Designing a minibinder against a U2A'/phosphoprotein 32 family A protein

The target is a U2A'/phosphoprotein 32 family A C-terminal domain-containing protein from Eumetazoa.

Target sequence: MVKLSAELIEQAAQYTNPVRDRELDLRGYKIPVLENLGATLDQFDTIDFSDNEVRKLDGFPLLKRLKTLLMNNNRICRIGENLEQSLPSLTELILTSNNIQELGDLDPLASVKTLTLLSLLRNPVTNKKHYRLYVINKIPQIRVLDFQKLYTLTTHSKRVRALAFSRHHS

Starting binder sequence: MRRLWEHRWILYLVWKAVRGDPEVAAEYYRVVESGSVERLREFVERHRAAMERADPEVLEAAERMIREVE

Here is the predicted structure of the unmutated complex.
Amino acid sequence: MVKLSAELIEQAAQYTNPVRDRELDLRGYKIPVLENLGATLDQFDTIDFSDNEVRKLDGFPLLKRLKTLLMNNNRICRIGENLEQSLPSLTELILTSNNIQELGDLDPLASVKTLTLLSLLRNPVTNKKHYRLYVINKIPQIRVLDFQKLYTLTTHSKRVRALAFSRHHS
Amino acid sequence: MRRLWEHRWILYLVWKAVRGDPEVAAEYYRVVESGSVERLREFVERHRAAMERADPEVLEAAERMIREVE
């Protein structure tokens, strides 16, 4: 297990990715707890925490610039209540291969009004009855769920909502 | 040009799937810079097996997006 320290943040790879965002690469350090992220100096559009051992999505200072957060292959079972206060620009959240189990565990994301993209693929919660409908109704700002586009309501597209509901978890 | 960038999240995730090979990653930077849907389609087809091994859901999303934009 490796403490997420200012030294680790300074040593980690930093670059401009192909979509022209500044990215901090914190993959694969066995990090158990998010902390000390003030050391990033709010200079990144994207932080990749994939392949660590994080259990709670919380512990962020105010990071006004951060838009995209990758948490693939962690142990996340809990989402912090006040993420929107710490991450006011958060737009894309990828929680693929984590341990979120209950529909109600997603409720804190409702307050993140900037969130447009969410992946919960390979979390236990995706097997819950009415999972997709729950997310669509609880977090209506989302436009892409589990890498499938949710079509925008037009004047007449209640069918679009119904198509989003038909994703197979019967 | 702008049509491709409407899907920047797919562009980003494709890179995550191919970045393990530096030569492929460098090729991908040029593909995205070009803004060409055709070059992206050719890139995805050329590297399909590697992308499927890395992230099959991203591969499927990329193929779906390419069909929608064409």
């Amino acid at each position: 297990m490796v403490k997420l320290s200012a030294e680790l943040i300074e040593q980690a790879a930093q670059y401009t990715n192909p979509v022209r965002d500044r990215e901090l690469d914190l993959r694969g350090y066995k990090i158990p707890v998010l902390e000390n992220l003030g050391a990033t100096l709010d200079q990144f559009d994207t932080i990749d925490f994939s392949d660590n051992e994080v259990r709670k999505l919380d512990g962020f200072p105010l990071l006004k610039r951060l838009k995209t957060l990758l948490m693939n292959n962690n142990r996340i079972c809990r989402i912090g209540e006040n993420l929107e206060q710490s991450l006011p620009s958060l737009t894309e959240l990828i929680l693929t291969s984590n341990n979120i189990q209950e529909l109600g565990d997603l409720d804190p994301l409702a307050s993140v009004k900037t969130l447009t993209l969410l992946s919960l693929l390979r979390n236990p919660v995706t097997n819950k009855k009415h999972y997709r409908l729950y997310v669509i109704n609880k977090i209506p700002q989302i436009r892409v769920l589990d890498f499938q586009k949710l079509y925008t309501l037009t004047t007449h597209s209640k069918r679009v909502r119904a198509l989003a509901f038909s994703r197979h978890h019967s | 040009m702008r049509r491709l960038w409407e899907h920047r999240w797919i562009l980003y995730l494709v890179w995550k799937a191919v970045r393990g090979d530096p030569e492929v990653a460098a090729e991908y930077y040029r593909v995205v810079e070009s803004g060409s849907v055709e070059r992206l389609r050719e890139f995805v087809e050329r590297h399909r097996a590697a992308m499927e091994r890395a992230d099959p859901e991203v591969l499927e999303a990329a193929e779906r997006m390419i069909r929608e934009v064409e």

All structures and binding outcomes here are computer predictions, not measurements.

1. The replacement R19K gives a predicted loss against the starting design, which remains the incumbent. From binder helix 2, R19 forms salt bridges with target E23 and D25 and a hydrogen bond to Y15, while lying against the like-charged R27. Lysine keeps E23 and picks up target D48, but lets go of D25 and Y15, and binder K16 loses its own bridge to E23. The charge is unchanged, so the cost may lie in how these polar contacts are redistributed.

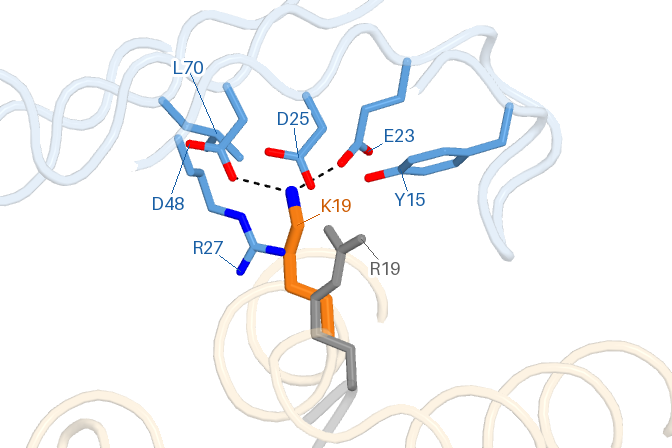
R19K near target Y15, E23, D25, R27 and D48, with the old side chain in gray, the new one in orange and target residues in blue. Each close-up shows one of several predicted models, with close polar atoms joined by dashes; the discussion ignores those that don't recur across predictions.

2. Together, R8Y, K16V and V32L are predicted to be very harmful. Binder position 8 gives up salt bridges to target D21 and E92, and position 16 those to E23 and D48. The binder adopts another pose, with its Y8 against target L70, I94 and F147, and its L32 against F147. The new hydrophobic contacts apparently do not make up for the original arrangement, though no single replacement can be blamed.

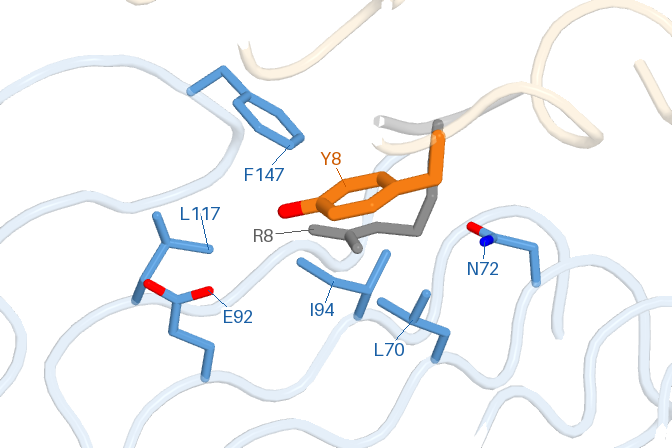
R8Y among target L70, E92, I94 and F147, with the old binder superimposed on the new pose.

3. A large predicted loss follows from R8T, Y28R and E57D. In the incumbent, R8 pairs with target D21 and E92, Y28 rests on target P18, and E57 pairs with target R122. The variant cannot be placed reliably on the target, so there are no new contacts to interpret, and the effects of the three replacements cannot be separated in this trial.

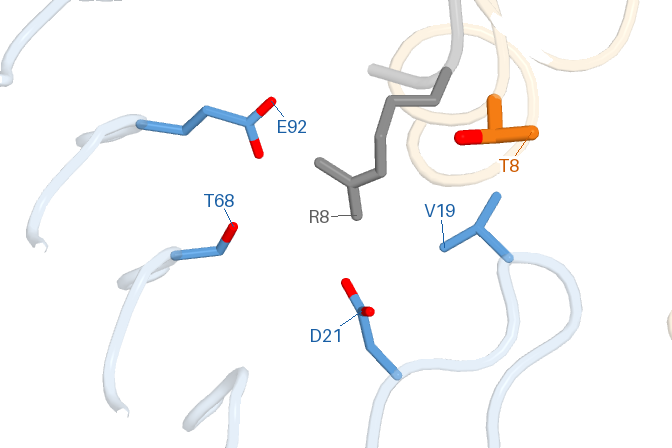
R8T near target V19, D21 and E92, with the variant overlaid on the incumbent's pose.

4. Combining R8K, R19I and E57G is predicted to be harmful. All three binder positions lose their salt bridges and now only graze the target, and the pose shifts. Isoleucine and glycine have no charge to offer, but even lysine at position 8 fails to retain target D21 and E92. Binder W9 gains packing on target E92 and I94, which seems too little to compensate.

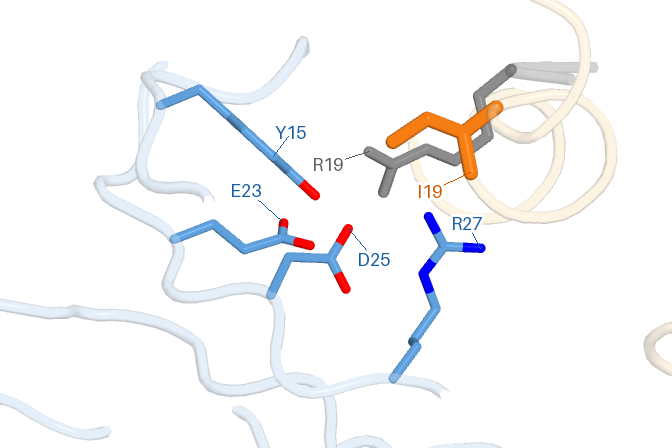
R19I beside target Y15, E23, D25 and R27.

5. A25Q, in binder helix 3, is predicted to be harmless but no improvement, so it is not kept. Neither alanine nor glutamine makes lasting contact with the target. Some contacts move elsewhere, with binder W9 leaving target V144 for T68 and E92, without a clear net effect.

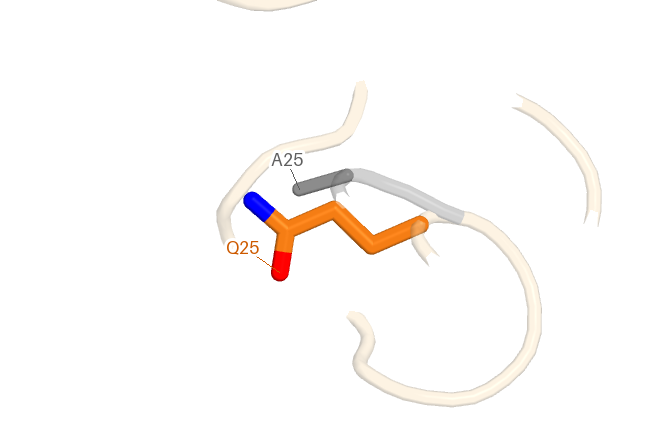
A25Q, with no target residue near enough to draw.

6. On its own, E57D leaves predicted binding about the same, and the incumbent stays. In binder helix 5, aspartate packs against target L121 and F147 and pairs with R122, just as glutamate does. The site tolerates a shorter acid, which suggests that the loss in trial 3 comes from R8T, Y28R or the combination.

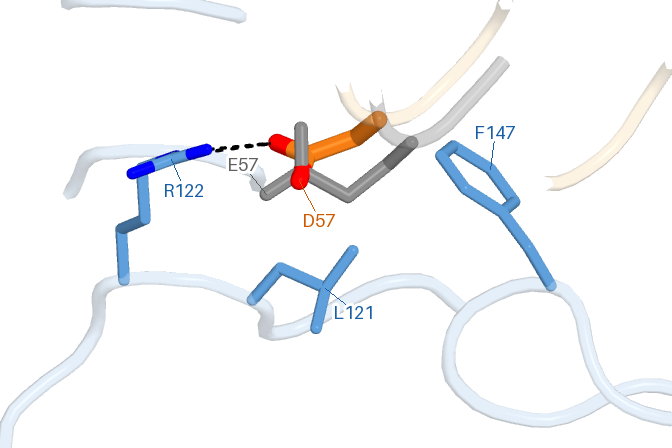
E57D beside target L121, R122 and F147.

7. The loop replacement D55E is predicted to be neutral and is not carried forward. Neither acid holds a contact with the target, and the binder's charge is preserved. Binder Y12 picks up packing against target T46, with no evident benefit.

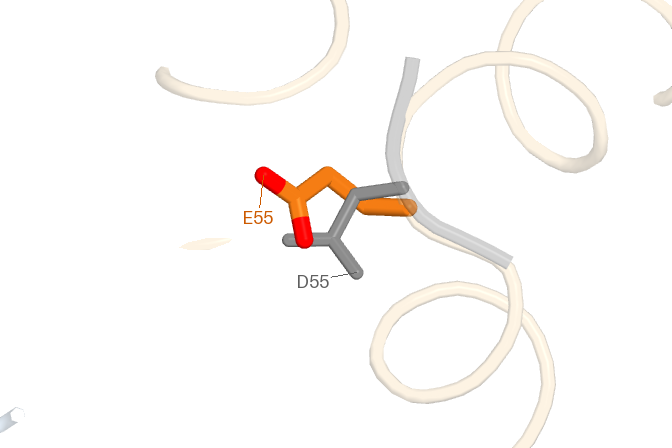
D55E, too far from the target for any of its residues to be shown.

8. With R19F, Y29R and E57W, the predicted loss is large. Binder F19 only brushes target Y15, D25 and R27. Binder R29 abandons the tyrosine's packing on target N17 and P18 and its hydrogen bond to the T16 backbone. Binder W57 does find target N72, I94, T96 and F147, and binder E60 takes over the bridge to target R122. Added contact from helix 5 seems unable to offset what helices 2 and 3 surrender.

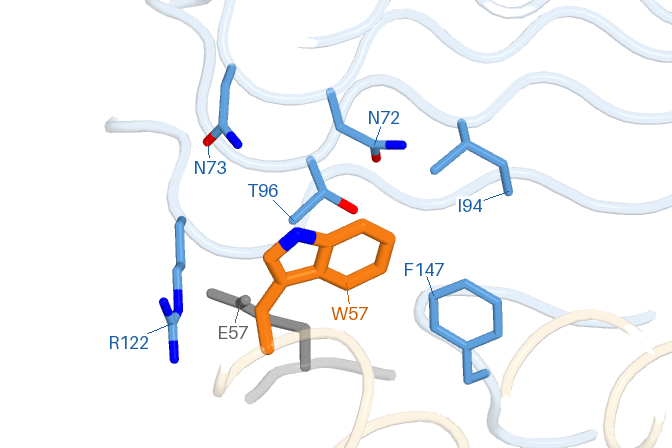
E57W among target N72, I94, T96, R122 and F147, with the old binder superimposed on the new pose.

9. Y28F is predicted to be harmful. The incumbent's tyrosine, in helix 3, lies against target P18, whereas phenylalanine makes no consistent contact. Binder R8 also loses its bridge to target E92, and binder W9 rearranges. Only a hydroxyl has been removed, so that group may help the side chain reach the proline and keep this edge seated.

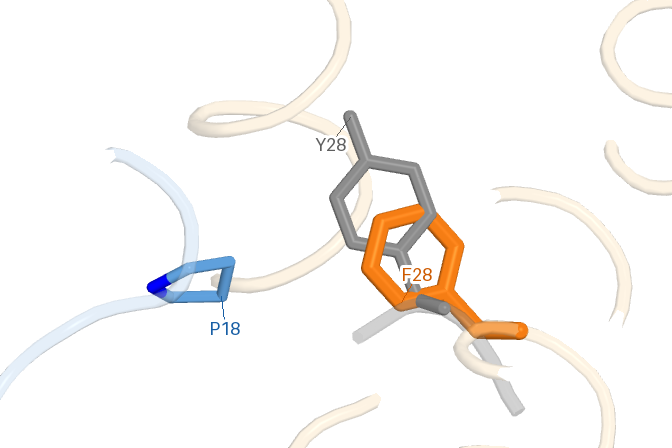
Y28F next to target P18.

10. K16R, in binder helix 2, brings a predicted loss. Lysine bridges target E23 and D48 while packing on L70. Arginine retains D48 and L70 and adds hydrogen bonds to target S50 and N72, but drops E23. A plausible reading is that engaging E23 from this position matters more than the extra bonds a larger guanidinium group can make.

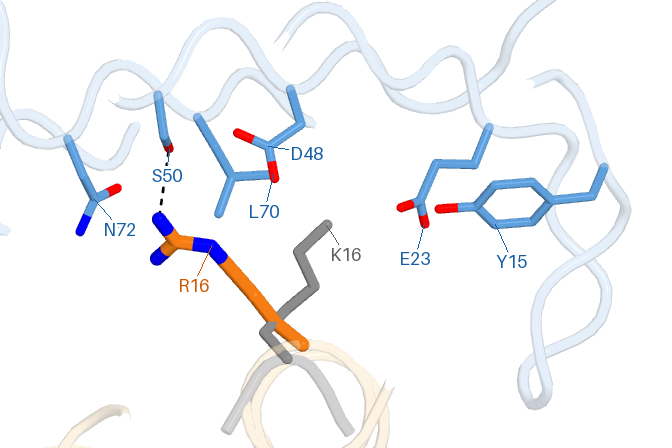
K16R among target E23, D48, S50, L70 and N72.

11. The set R8V, W15A and Y29F is predicted to be strongly harmful. It removes the salt bridges of binder R8, the broad contact of binder W15 with target Y15, N17, P18 and E23, and the hydrogen bond from binder Y29 to the target backbone. The binder docks differently, with its F29 now against target L121, D146 and Q148. These side chains probably help set the orientation, though their separate shares are unknown.

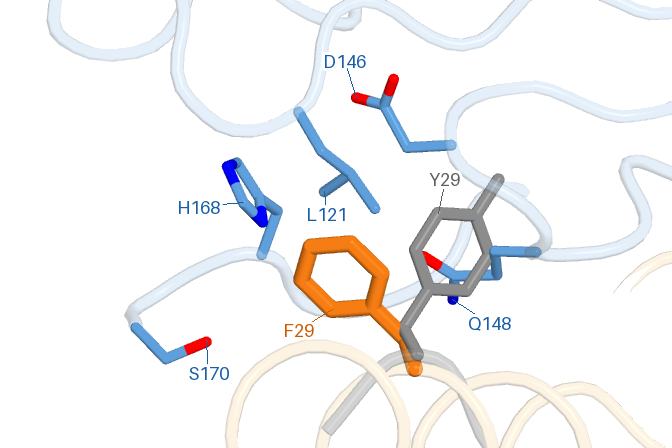
Y29F near target L121, D146 and Q148, with the old binder superimposed on the new pose.

12. A61G produces a large predicted loss. Both residues make only glancing contact with target F147, and the other change is added packing of binder Y12 on target T46, so the contacts do not explain the result. Glycine is a much poorer helix former than alanine and may loosen binder helix 5.

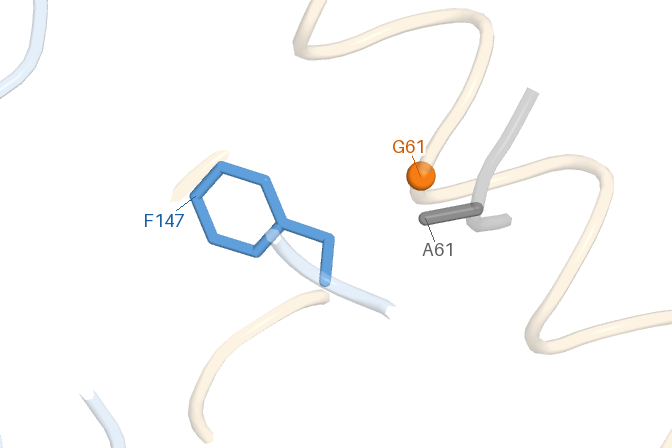
A61G beside target F147.

13. For L13E, in binder helix 2, the prediction is a heavy loss. Leucine sits against target I94 and F147. Glutamate keeps only F147, and binder K16 loses its bridges to target E23 and D48. A carboxylate is costly to strip of water beside hydrophobic residues, and nearby target E92 probably repels it.

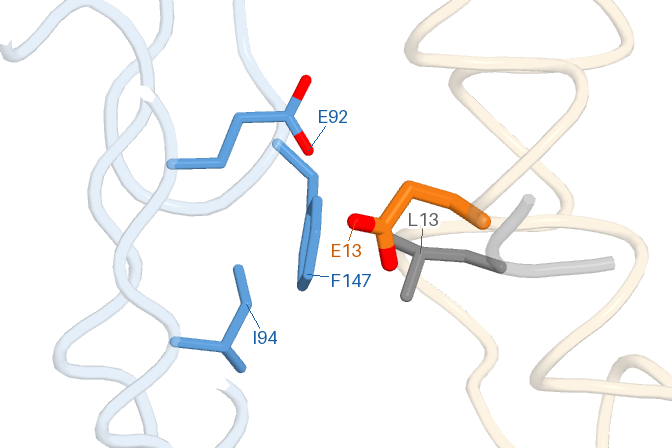
L13E beside target E92, I94 and F147.

14. R8K, W15N and A61I together are predicted to be very harmful. No dependable docking arrangement emerges. The set alters the binder residue that pairs with target D21 and E92, removes the indole that covers target Y15, N17 and P18, and adds bulk near target F147. Any of these could contribute.

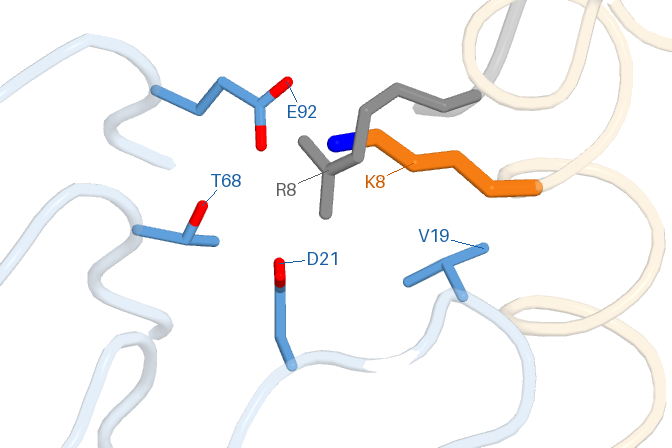
R8K near target V19, D21 and E92, with the variant overlaid on the incumbent's pose.

15. L13H, K16Q and R19K yield a predicted gain, and all three enter the new incumbent. Binder H13 keeps the leucine's packing on target I94 and F147 and adds a hydrogen bond to E92, which binder R8 releases. Binder Q16 trades salt bridges for a hydrogen bond to target E23, still touching L70, while binder K19 bridges target E23 and D48. Since R19K alone is a predicted loss, context matters. Perhaps neutral Q16 avoids having two lysines compete for the same acids, or perhaps H13 supplies the benefit; the trial cannot distinguish these.

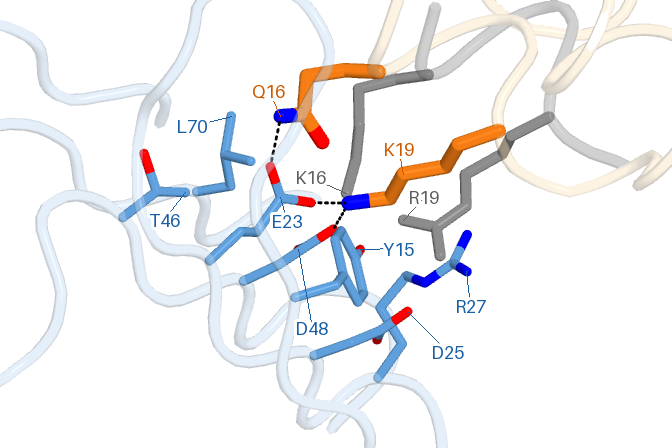
R19K and K16Q among target E23, D25, R27, D48 and L70.

16. Against the new incumbent, E33D makes essentially no predicted difference and is left behind. This helix 3 position has no persistent target contact with either acid. Binder Y12 stops packing on target L70, apparently at little cost.

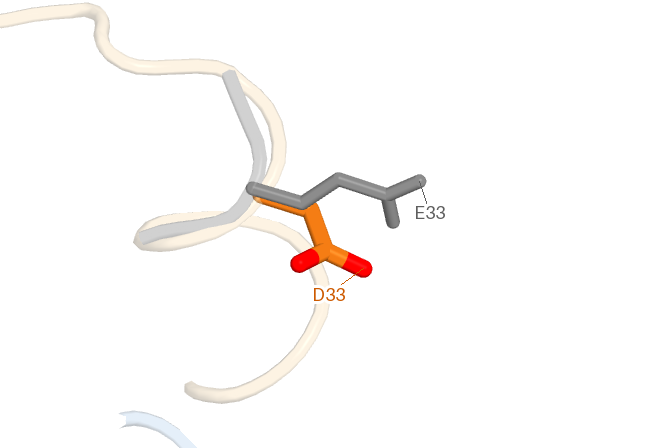
E33D, with no target residue within drawing distance.

17. Y12S is predicted to be helpful and joins the incumbent. The tyrosine, in binder helix 2, lies against target V19, T46, T68 and L70 and hydrogen bonds to T46, while serine touches only V19. Lost contacts do not by themselves explain a predicted gain. One possibility is that the ring crowds the middle of the interface, and a small residue lets its neighbors settle better.

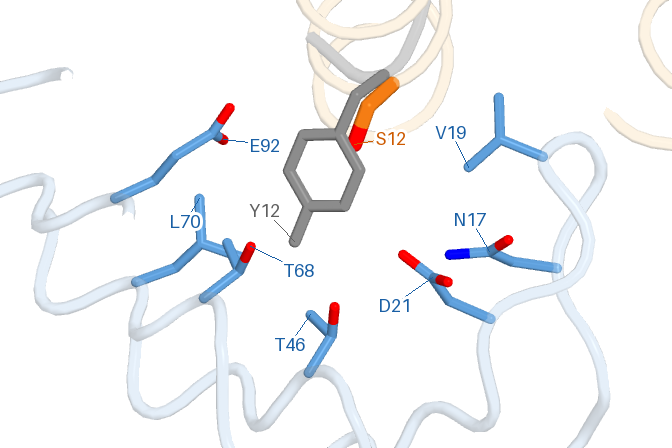
Y12S among target V19, T46, T68 and L70.

18. K19G causes a large predicted loss, and the incumbent is retained. Glycine removes the side chain that bridges target E23 and D48 and leans on R27, and the binder no longer has a well-defined position on the target. Both the missing charge and a more flexible helix 2 are likely contributors.

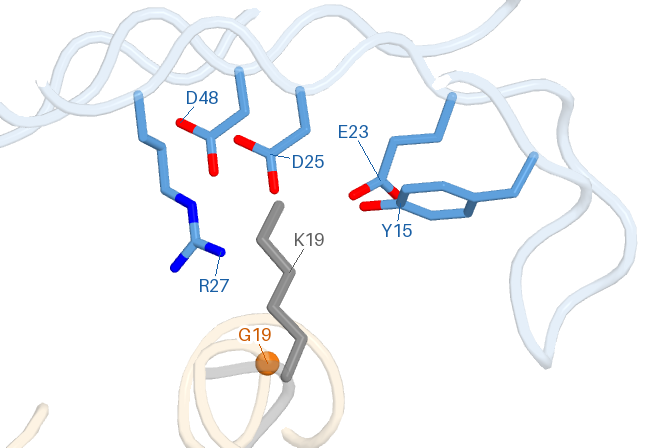
K19G near target E23, R27 and D48, with the variant overlaid on the incumbent's pose.

The best design overall comes from trial 17. It carries Y12S, L13H, K16Q and R19K, and represents a large predicted gain over the start, with a confidently modelled interface.

Final binder sequence: MRRLWEHRWILSHVWQAVKGDPEVAAEYYRVVESGSVERLREFVERHRAAMERADPEVLEAAERMIREVE

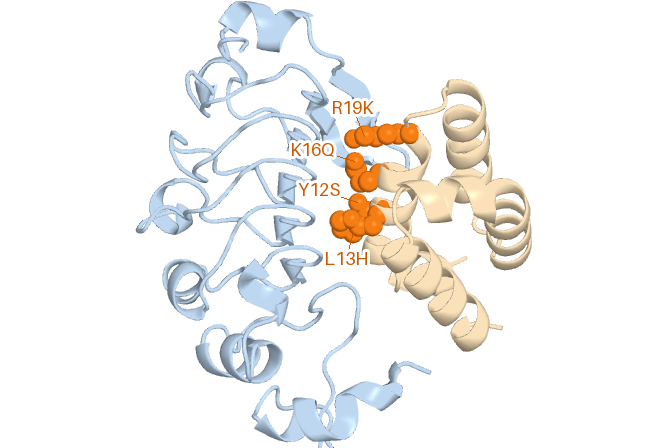
The whole final complex, with the target in pale blue, the binder in pale orange and side chains that differ from the start as orange spheres.

For this target, the predictions favor a binder whose helix 2 meets the acidic residues with well-placed positive charges: arginine at position 8 for target D21, and a cation at 19 for target E23. Lysine at 19, which also reaches target D48, is favored in the company of H13 and Q16, but not as a lone replacement. In that combination, binder H13 both packs on target I94 and F147 and bonds to E92, while binder Q16 offers target E23 a neutral donor. With these in place, a small serine is preferred over tyrosine at binder position 12.

Around this polar center, the favored design keeps its aromatics: W5 on target V19 and R20, W9 on target L117 and V144, and W15, Y28 and Y29 around target P18. Of these, only Y28 is tested alone. Binder helix 5 contributes an acid at 57 for target R122, where glutamate and aspartate do equally well, and alanine is strongly preferred to glycine at 61.

The predictions disfavor glutamate at binder position 13, arginine at 16, glycine at 19 and phenylalanine at 28, as well as combinations that exchange salt bridges for hydrophobic bulk. The replacements tried away from the interface, at 25, 33 and 55, change little. At the interface, neither a conservative replacement nor a greater number of contacts guarantees better predicted binding.